# Designing a minibinder for an HTH ArsR-type domain

This site on a bacterial HTH ArsR-type domain-containing protein poses a mixed chemical problem. Its helices present leucines, alanines and a valine, which offer little besides shape, while the neighboring loops present backbone groups and serine hydroxyls that need partners if they are taken out of water.

Target sequence: MKLLYHPDCSQISLAGVLYALGDPVRLQVVQQLAADGELTCNAFDCDVAKSTMSHHFKILRESGVIRSRKEGTQHVNSLRQDELQELFPGLLDAVLQSSACGAVTG

Starting binder: NQQQQRPLNAATRARLRQRLEAVLARNGALYYAPPILNLLDMAFDEHAERIVDVIIDIIEDEIDAARRGRRRRRRRRRRRRRRRAAS

Backbone model:
């Protein structure tokens, strides 16, 4: 079993975080985690291929935006929200409040 | 009462891109531009400037911290030179 890589706070870069957040699928993942707290990979919409979602979670994890831990046979994902707020004050809030979400109707 | 949410229009995007690139260029940080522009393309028009403001503040704070580290090293070198000159 391969260990999941998570950068230490000192290794998290603004450029890496911006890259991770700058994708519609990854932004929706982050938005859902902000609303729901912790989610397994299976809790996300199955309209996206499983291998594509695995790629997105890898980017989010390796950038430092999310943390994944194993619980039983599933991985549980959560935002590294307190760490991101300390490193990049206001960034996550600004991104989450200002995103154009297709699910928002009047 | 309530602000209407609108997609980012081309004129606002161009203005924010120019502002962003000017700040990044004078700070040697142009490599930040592509991911920030991706975020702007997903932002509502009325919120896009906030994203740019927050990101610029973060980038400038990081640069100021690096400058303070270099200034403290130069100050220590000058104090050492003055002590040698006085002895």
């Amino acid at each position: 079993m391969k260990l999941l890589y998570h950068p230490d706070c000192s290794q998290i870069s603004l450029a890496g975080v911006l890259y991770a957040l700058g994708d519609p699928v990854r932004l929706q993942v982050v938005q859902q985690l902000a609303a729901d707290g912790e989610l397994t990979c299976n809790a996300f919409d199955c309209d996206v291929a499983k291998s594509t979602m695995s790629h997105h979670f890898k980017i989010l994890r390796e950038s430092g935006v999310i943390r994944s831990r194993k619980e039983g046979t599933q991985h549980v994902n959560s935002l590294r929200q307190d760490e991101l707020q300390e490193l990049f004050p206001g960034l996550l809030d600004a991104v989450l409040q200002s995103s154009a979400c297709g699910a928002v109707t009047g | 009462n309530q602000q209407q949410q609108r997609p980012l229009n081309a004129a606002t995007r161009a203005r924010l891109r120019q502002r962003l690139e000017a700040v990044l260029a004078r700070n040697g940080a142009l490599y930040y531009a592509p991911p920030i522009l991706n975020l702007l393309d997903m932002a509502f028009d009325e919120h896009a400037e906030r994203i740019v403001d927050v990101i610029i503040d973060i980038i400038e704070d990081e640069i100021d911290a690096a400058r303070r580290g270099r200034r403290r090293r130069r100050r220590r070198r000058r104090r050492r030179r003055r002590r040698r000159a006085a002895s």

Every structure and outcome here is computed, and none is measured. The binder meets the target with helix 2, helix 3 and the loop between them. Each mutant is built on and compared with the baseline, meaning the best design so far, and its replacements are kept only if it becomes the new baseline. Replacements are always in the binder.

## Helix 2

L39Q/M42G changes Leu39, which lies against target Leu21, Gly22 and Val95, and Met42, which covers target Gly22, Asp23, Pro24 and Leu27. The mutant ranks far worse. It cannot be placed reliably on the target, so its contacts are unknown. Making one side chain polar and deleting the other probably removes much of the buried nonpolar surface, though the two effects cannot be separated.

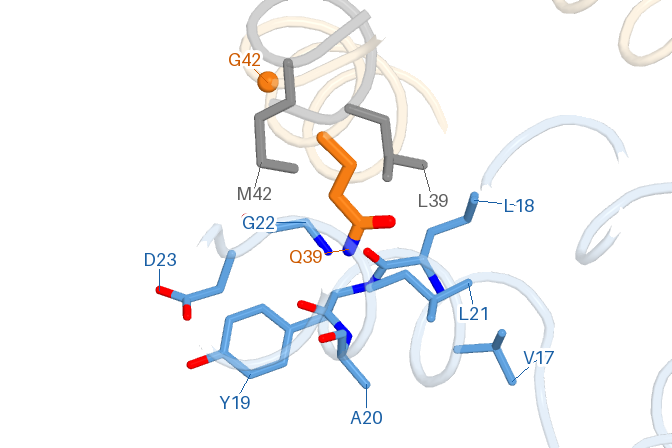
L39Q/M42G is overlaid on the baseline pose near target Leu21, Gly22 and Asp23, with old side chains gray, new ones orange and target residues blue. Here and below, any dashes link polar atoms that lie close in one sampled model; a bond that most other predictions lack is treated as absent in the text.

P35I replaces a helical proline that rests on target Leu18. This mutant is predicted to bind better and becomes the baseline. Ile35 reaches target Tyr19 as well as Leu18, and binder Asn38 now hydrogen-bonds to the backbone of target Gly22. Binder Tyr31 and Leu39 lose contact with target Ala15 and Gly22, respectively. Isoleucine probably helps by covering more surface and supplying the backbone NH that proline lacks.

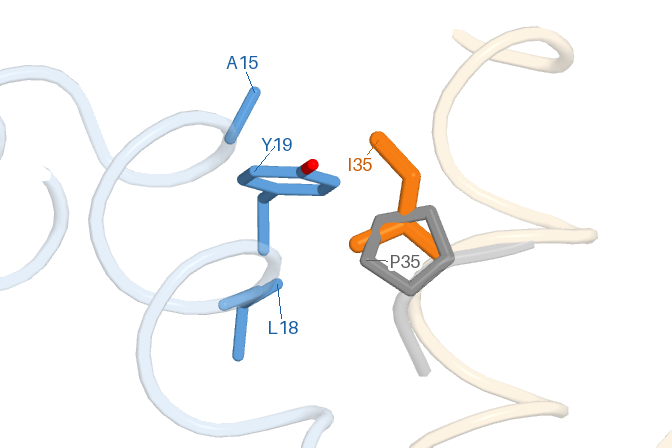
P35I is shown beside target Ala15, Leu18 and Tyr19.

## Helix 3 and its neighbors

V54F puts a ring where Val54 sits against target Gly90 and Leu91. The calculation strongly disfavors it. No dependable binding arrangement emerges, which suggests that the chains approach too closely here to fit phenylalanine.

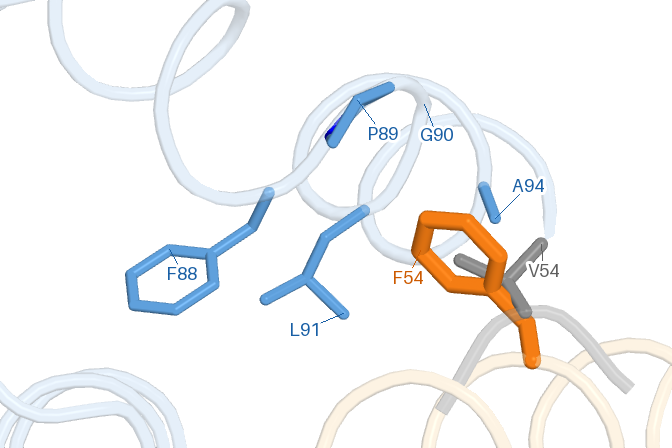
V54F is shown with target Phe88, Gly90, Leu91 and Ala94.

R50S/V54M changes the same valine along with Arg50, which touches target Ala94 and hydrogen-bonds to Gln97. The pair is predicted to bind much worse. Ser50 makes no lasting contact, and Met54 keeps target Gly90 but loses Leu91. Either loss could matter, though methionine may simply fit less well than compact valine.

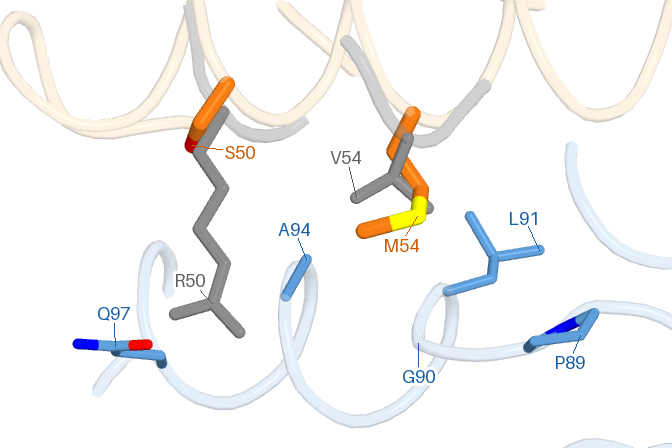
R50S/V54M is shown near target Gly90, Leu91, Ala94 and Gln97.

Q5V/E62L alters Gln5, a loop residue with no persistent target contact, and Glu62, which grazes target Leu14 and Phe88. The ranking is essentially unchanged. Neither new side chain settles on the target, so the added hydrophobicity probably buries nothing at the interface.

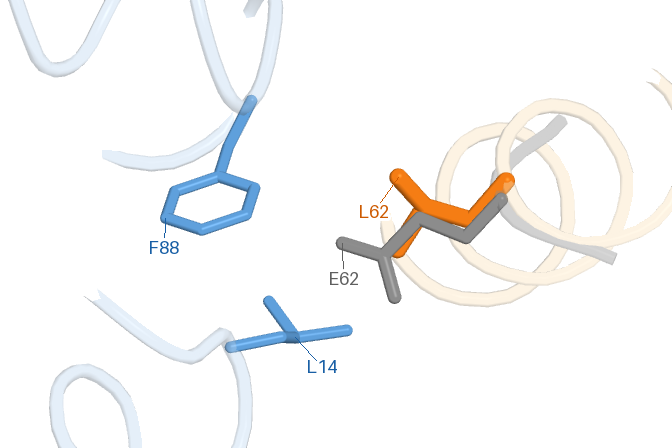
E62L is shown with target Leu14 and Phe88.

M42F/I59L involves both helices: Met42 lies over target Gly22 through Pro24 and Leu27, and Ile59 touches target Leu14. Predicted binding stays about level, and the baseline stands. Both new residues keep the same partners, suggesting some tolerance for different hydrophobic shapes.

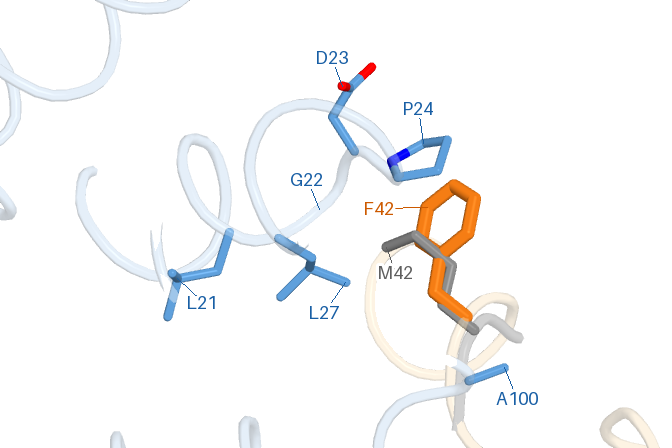
M42F is shown beside target Gly22, Asp23, Pro24 and Leu27.

Q5V/I55L pairs the noncontacting loop replacement with a change at Ile55, which meets target Leu18 and Leu91. This mutant ranks worse. Val5 stays off the target, while Leu55 keeps both partners and adds target Leu14, so the contacts do not explain the decline. Since Q5V was part of a neutral pair earlier, I55L is the likelier cause.

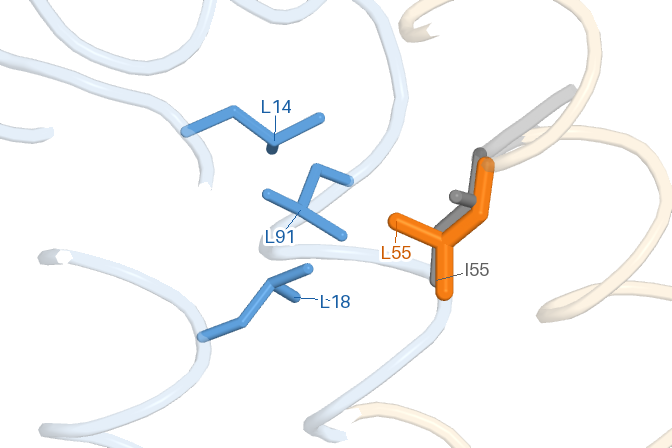
I55L is shown among target Leu14, Leu18 and Leu91.

I55L/I59M changes that isoleucine again, together with Ile59 on target Leu14. It is predicted to destabilize the complex. Leu55 again touches target Leu14, Leu18 and Leu91, while Met59 only brushes Leu14. With I55L common to both declines, isoleucine's branch near the backbone may fit this spot better than leucine's more distant one.

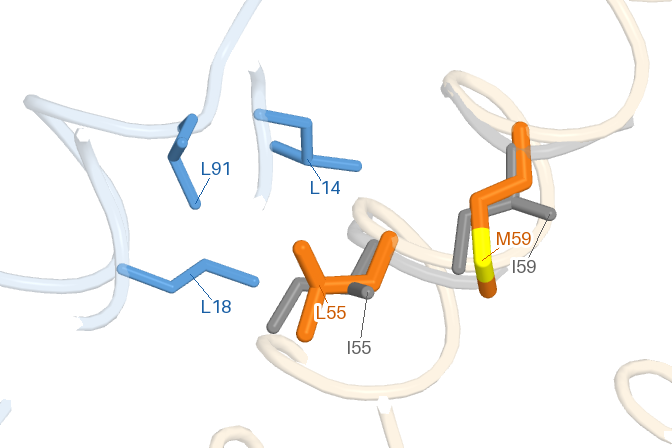
I55L/I59M is shown with target Leu14, Leu18 and Leu91.

## The connecting loop and adjoining helix

F44Y/H47D changes Phe44, which shares a backbone hydrogen bond with target Ser98 and touches Ser99 and Val104, and His47, which lies against target Gln97 and Ser98 and bonds to the Gln97 backbone. The calculation favors this mutant, making it the baseline. Both new residues contact target Ser98, Tyr44 keeping a backbone hydrogen bond and Asp47 adding a bond of its own, while binder Arg50 eases off target Ala94. A short carboxylate is a plausible partner for serine, but neither replacement is tested alone.

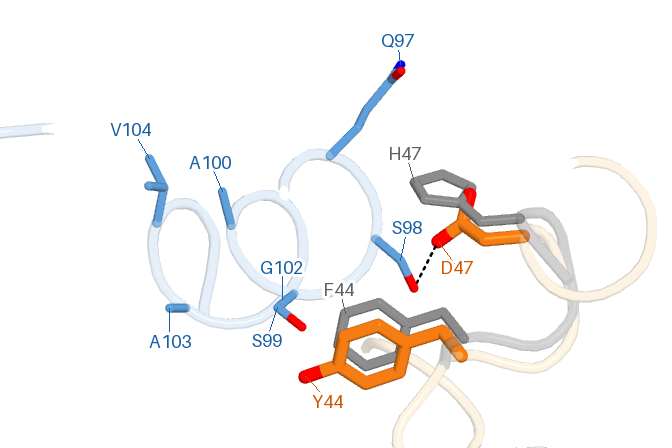
F44Y/H47D is shown along target Gln97, Ser98, Ser99 and Val104.

V54A/R78A shortens the valine on target Gly90 and Leu91 and an arginine with no regular target contact. Predicted binding is far worse. Ala54 hardly reaches the target, and target Ser98 loses both its bond to binder Tyr44 and its packing with binder Asp47. V54A is the likely cause. Alongside the phenylalanine and methionine results, this suggests a space sized for valine.

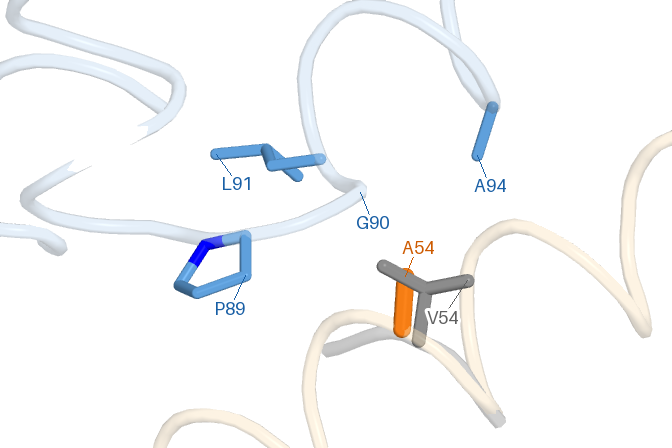
V54A is shown opposite target Gly90, Leu91 and Ala94.

A43P/Y44W changes Ala43, which skims target Ser98, and Tyr44, which bonds to it. The pair is predicted to destabilize the complex severely. Pro43 reaches target Ala100, Trp44 touches target Leu27 and Ser98, and binder Ile35 gains target Ala15. However, the hydrogen bonds to Ser98 disappear, and binder Leu39 and Ile55 lose target Val95 and Leu91, respectively. A stiffer, bulkier loop may shift both helices.

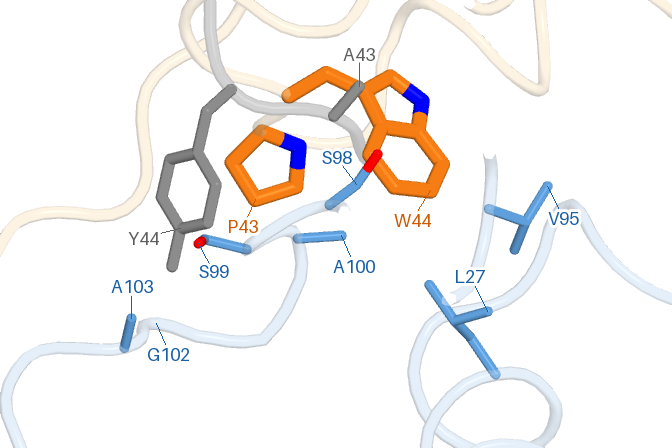
A43P/Y44W is shown near target Leu27, Ser98 and Ala100.

E46Y/I58N replaces Glu46, which has no stable target partner, and Ile58, which rests on target Leu14 and Phe88. It ranks much worse. Tyr46 just grazes target Gln97, while Asn58 keeps its neighbors and bonds to the backbone of target Pro89. The bonds to target Ser98 are lost, as is binder Ile55's contact with target Leu91. The new bond probably cannot repay the cost of burying an amide among nonpolar groups.

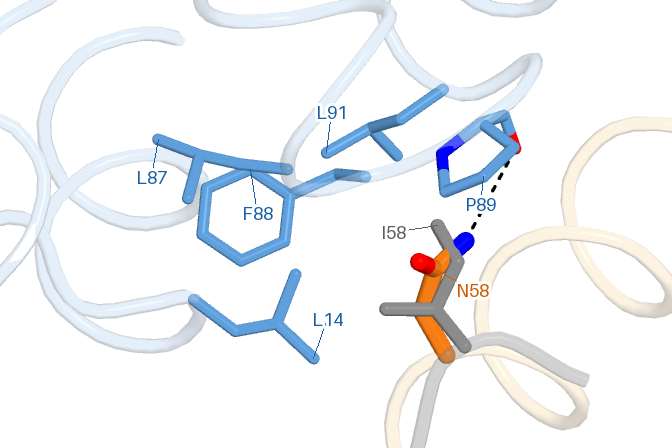
I58N is shown beside target Leu14, Phe88 and Pro89.

Y44L/R50Y changes the tyrosine on target Ser98 and Arg50, now only loosely touching target Ala94, Gln97 and Ser98. The calculation has no real preference, so the baseline remains. Leu44 preserves the packing and backbone bond with target Ser98, and Tyr50 lies on target Ala94. This suggests that position 44 can do without an aromatic ring.

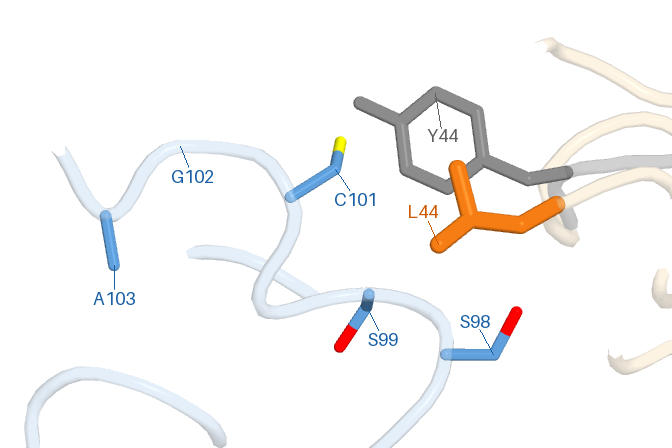
Y44L is shown with target Ser98 and Ser99.

## Across the two-helix face

Y32W/R50Q changes that same arginine and Tyr32, which covers target Leu14, Ala15 and Leu18. The mutant is heavily disfavored by the calculation. Trp32 loses target Leu18, and Gln50 only brushes target Gln97. Binder Tyr44 and Asp47 give up their bonds to target Ser98, with Tyr44 bonding to the target Cys101 backbone instead. Since Arg50 was making little contact, the larger ring at 32 is the likelier cause, though it is not isolated.

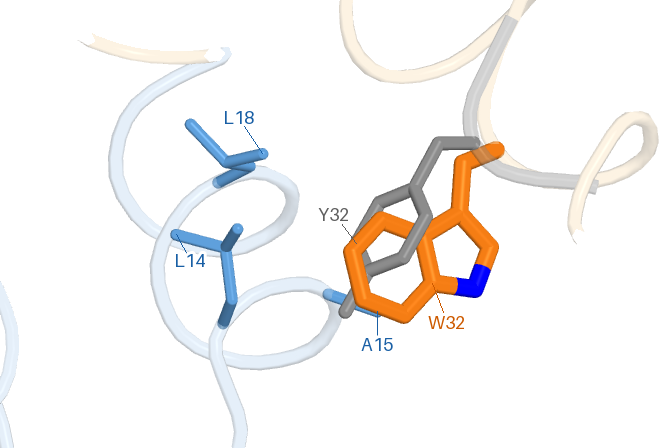
Y32W is shown against target Leu14, Ala15 and Leu18.

A33L/M42L replaces Ala33, which makes no consistent target contact, and Met42, on target Gly22, Asp23, Pro24 and Leu27. It is predicted to stabilize the complex and becomes the baseline. Leu42 keeps methionine's partners, Leu33 stays off the target, and binder Leu39 regains target Gly22. Leu42 may cover the patch while giving up less flexibility, or Leu33 may support the binder's own fold.

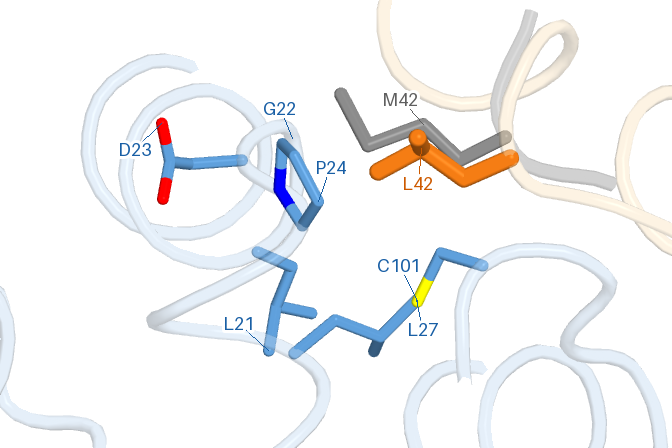
M42L is shown over target Gly22, Asp23, Pro24 and Leu27.

A43N/I55Y changes Ala43, lightly touching target Ser98, and Ile55, on target Leu18 and Leu91. This pair is predicted to bind far worse. Asn43 bonds to the target Val95 backbone and touches Gln97, while Tyr55 keeps target Leu91 but trades Leu18 for Val95. Contacts rearrange along both helices, with binder Ile35 leaving target Tyr19, and binder Tyr44 also leaves target Ser98. The bulky tyrosine may push the binder into a poorer position, though Asn43 could contribute.

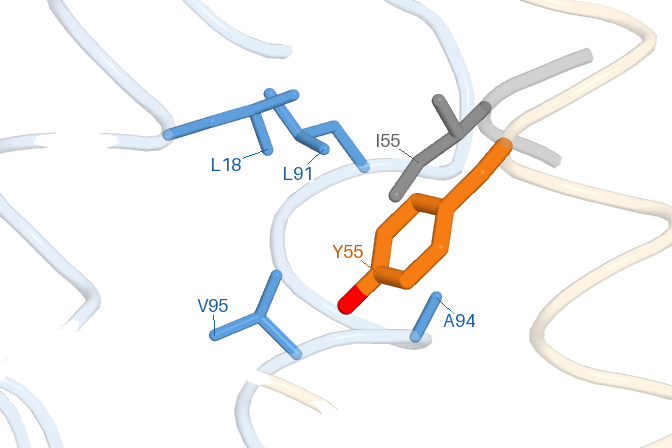
I55Y is shown among target Leu18, Leu91, Ala94 and Val95.

## The whole interface

The best design carries A33L/P35I/M42L/F44Y/H47D. It ranks far better than the starting binder, and its interface is predicted with confidence.

Final sequence: NQQQQRPLNAATRARLRQRLEAVLARNGALYYLPIILNLLDLAYDEDAERIVDVIIDIIEDEIDAARRGRRRRRRRRRRRRRRRAAS

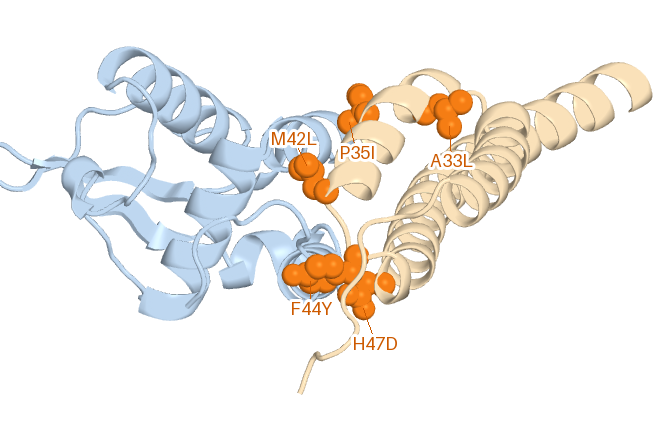
The final complex is shown with the target pale blue, the binder pale orange and the side chains that differ from the start as orange spheres.

The predictions favor a closely fitted hydrophobic face with hydrogen bonds at its edges. On binder helix 2, that means Tyr32 and Ile35 around target Leu18, Asn38 bonding to the target Gly22 backbone, and Leu39 against target Leu21 and Val95. Position 42 suits a sizable nonpolar residue, with leucine in the best design and methionine or phenylalanine tolerated. On binder helix 3, the preference is for the beta-branched Val54, Ile55 and Ile58 against target Leu14, Leu18, Phe88, Gly90 and Leu91, with isoleucine or leucine at 59. Between the helices, the favored designs keep a backbone bond from binder position 44 (tyrosine or leucine) to target Ser98, with binder Asp47 alongside.

The calculations argue against resizing position 54, reshaping 55, putting polar residues into the nonpolar face, or crowding 32 and the loop with tryptophan, although most of that evidence comes from paired replacements. Mutants that pick up new contacts while losing the hydrogen bonds to target Ser98 are consistently predicted to bind far worse.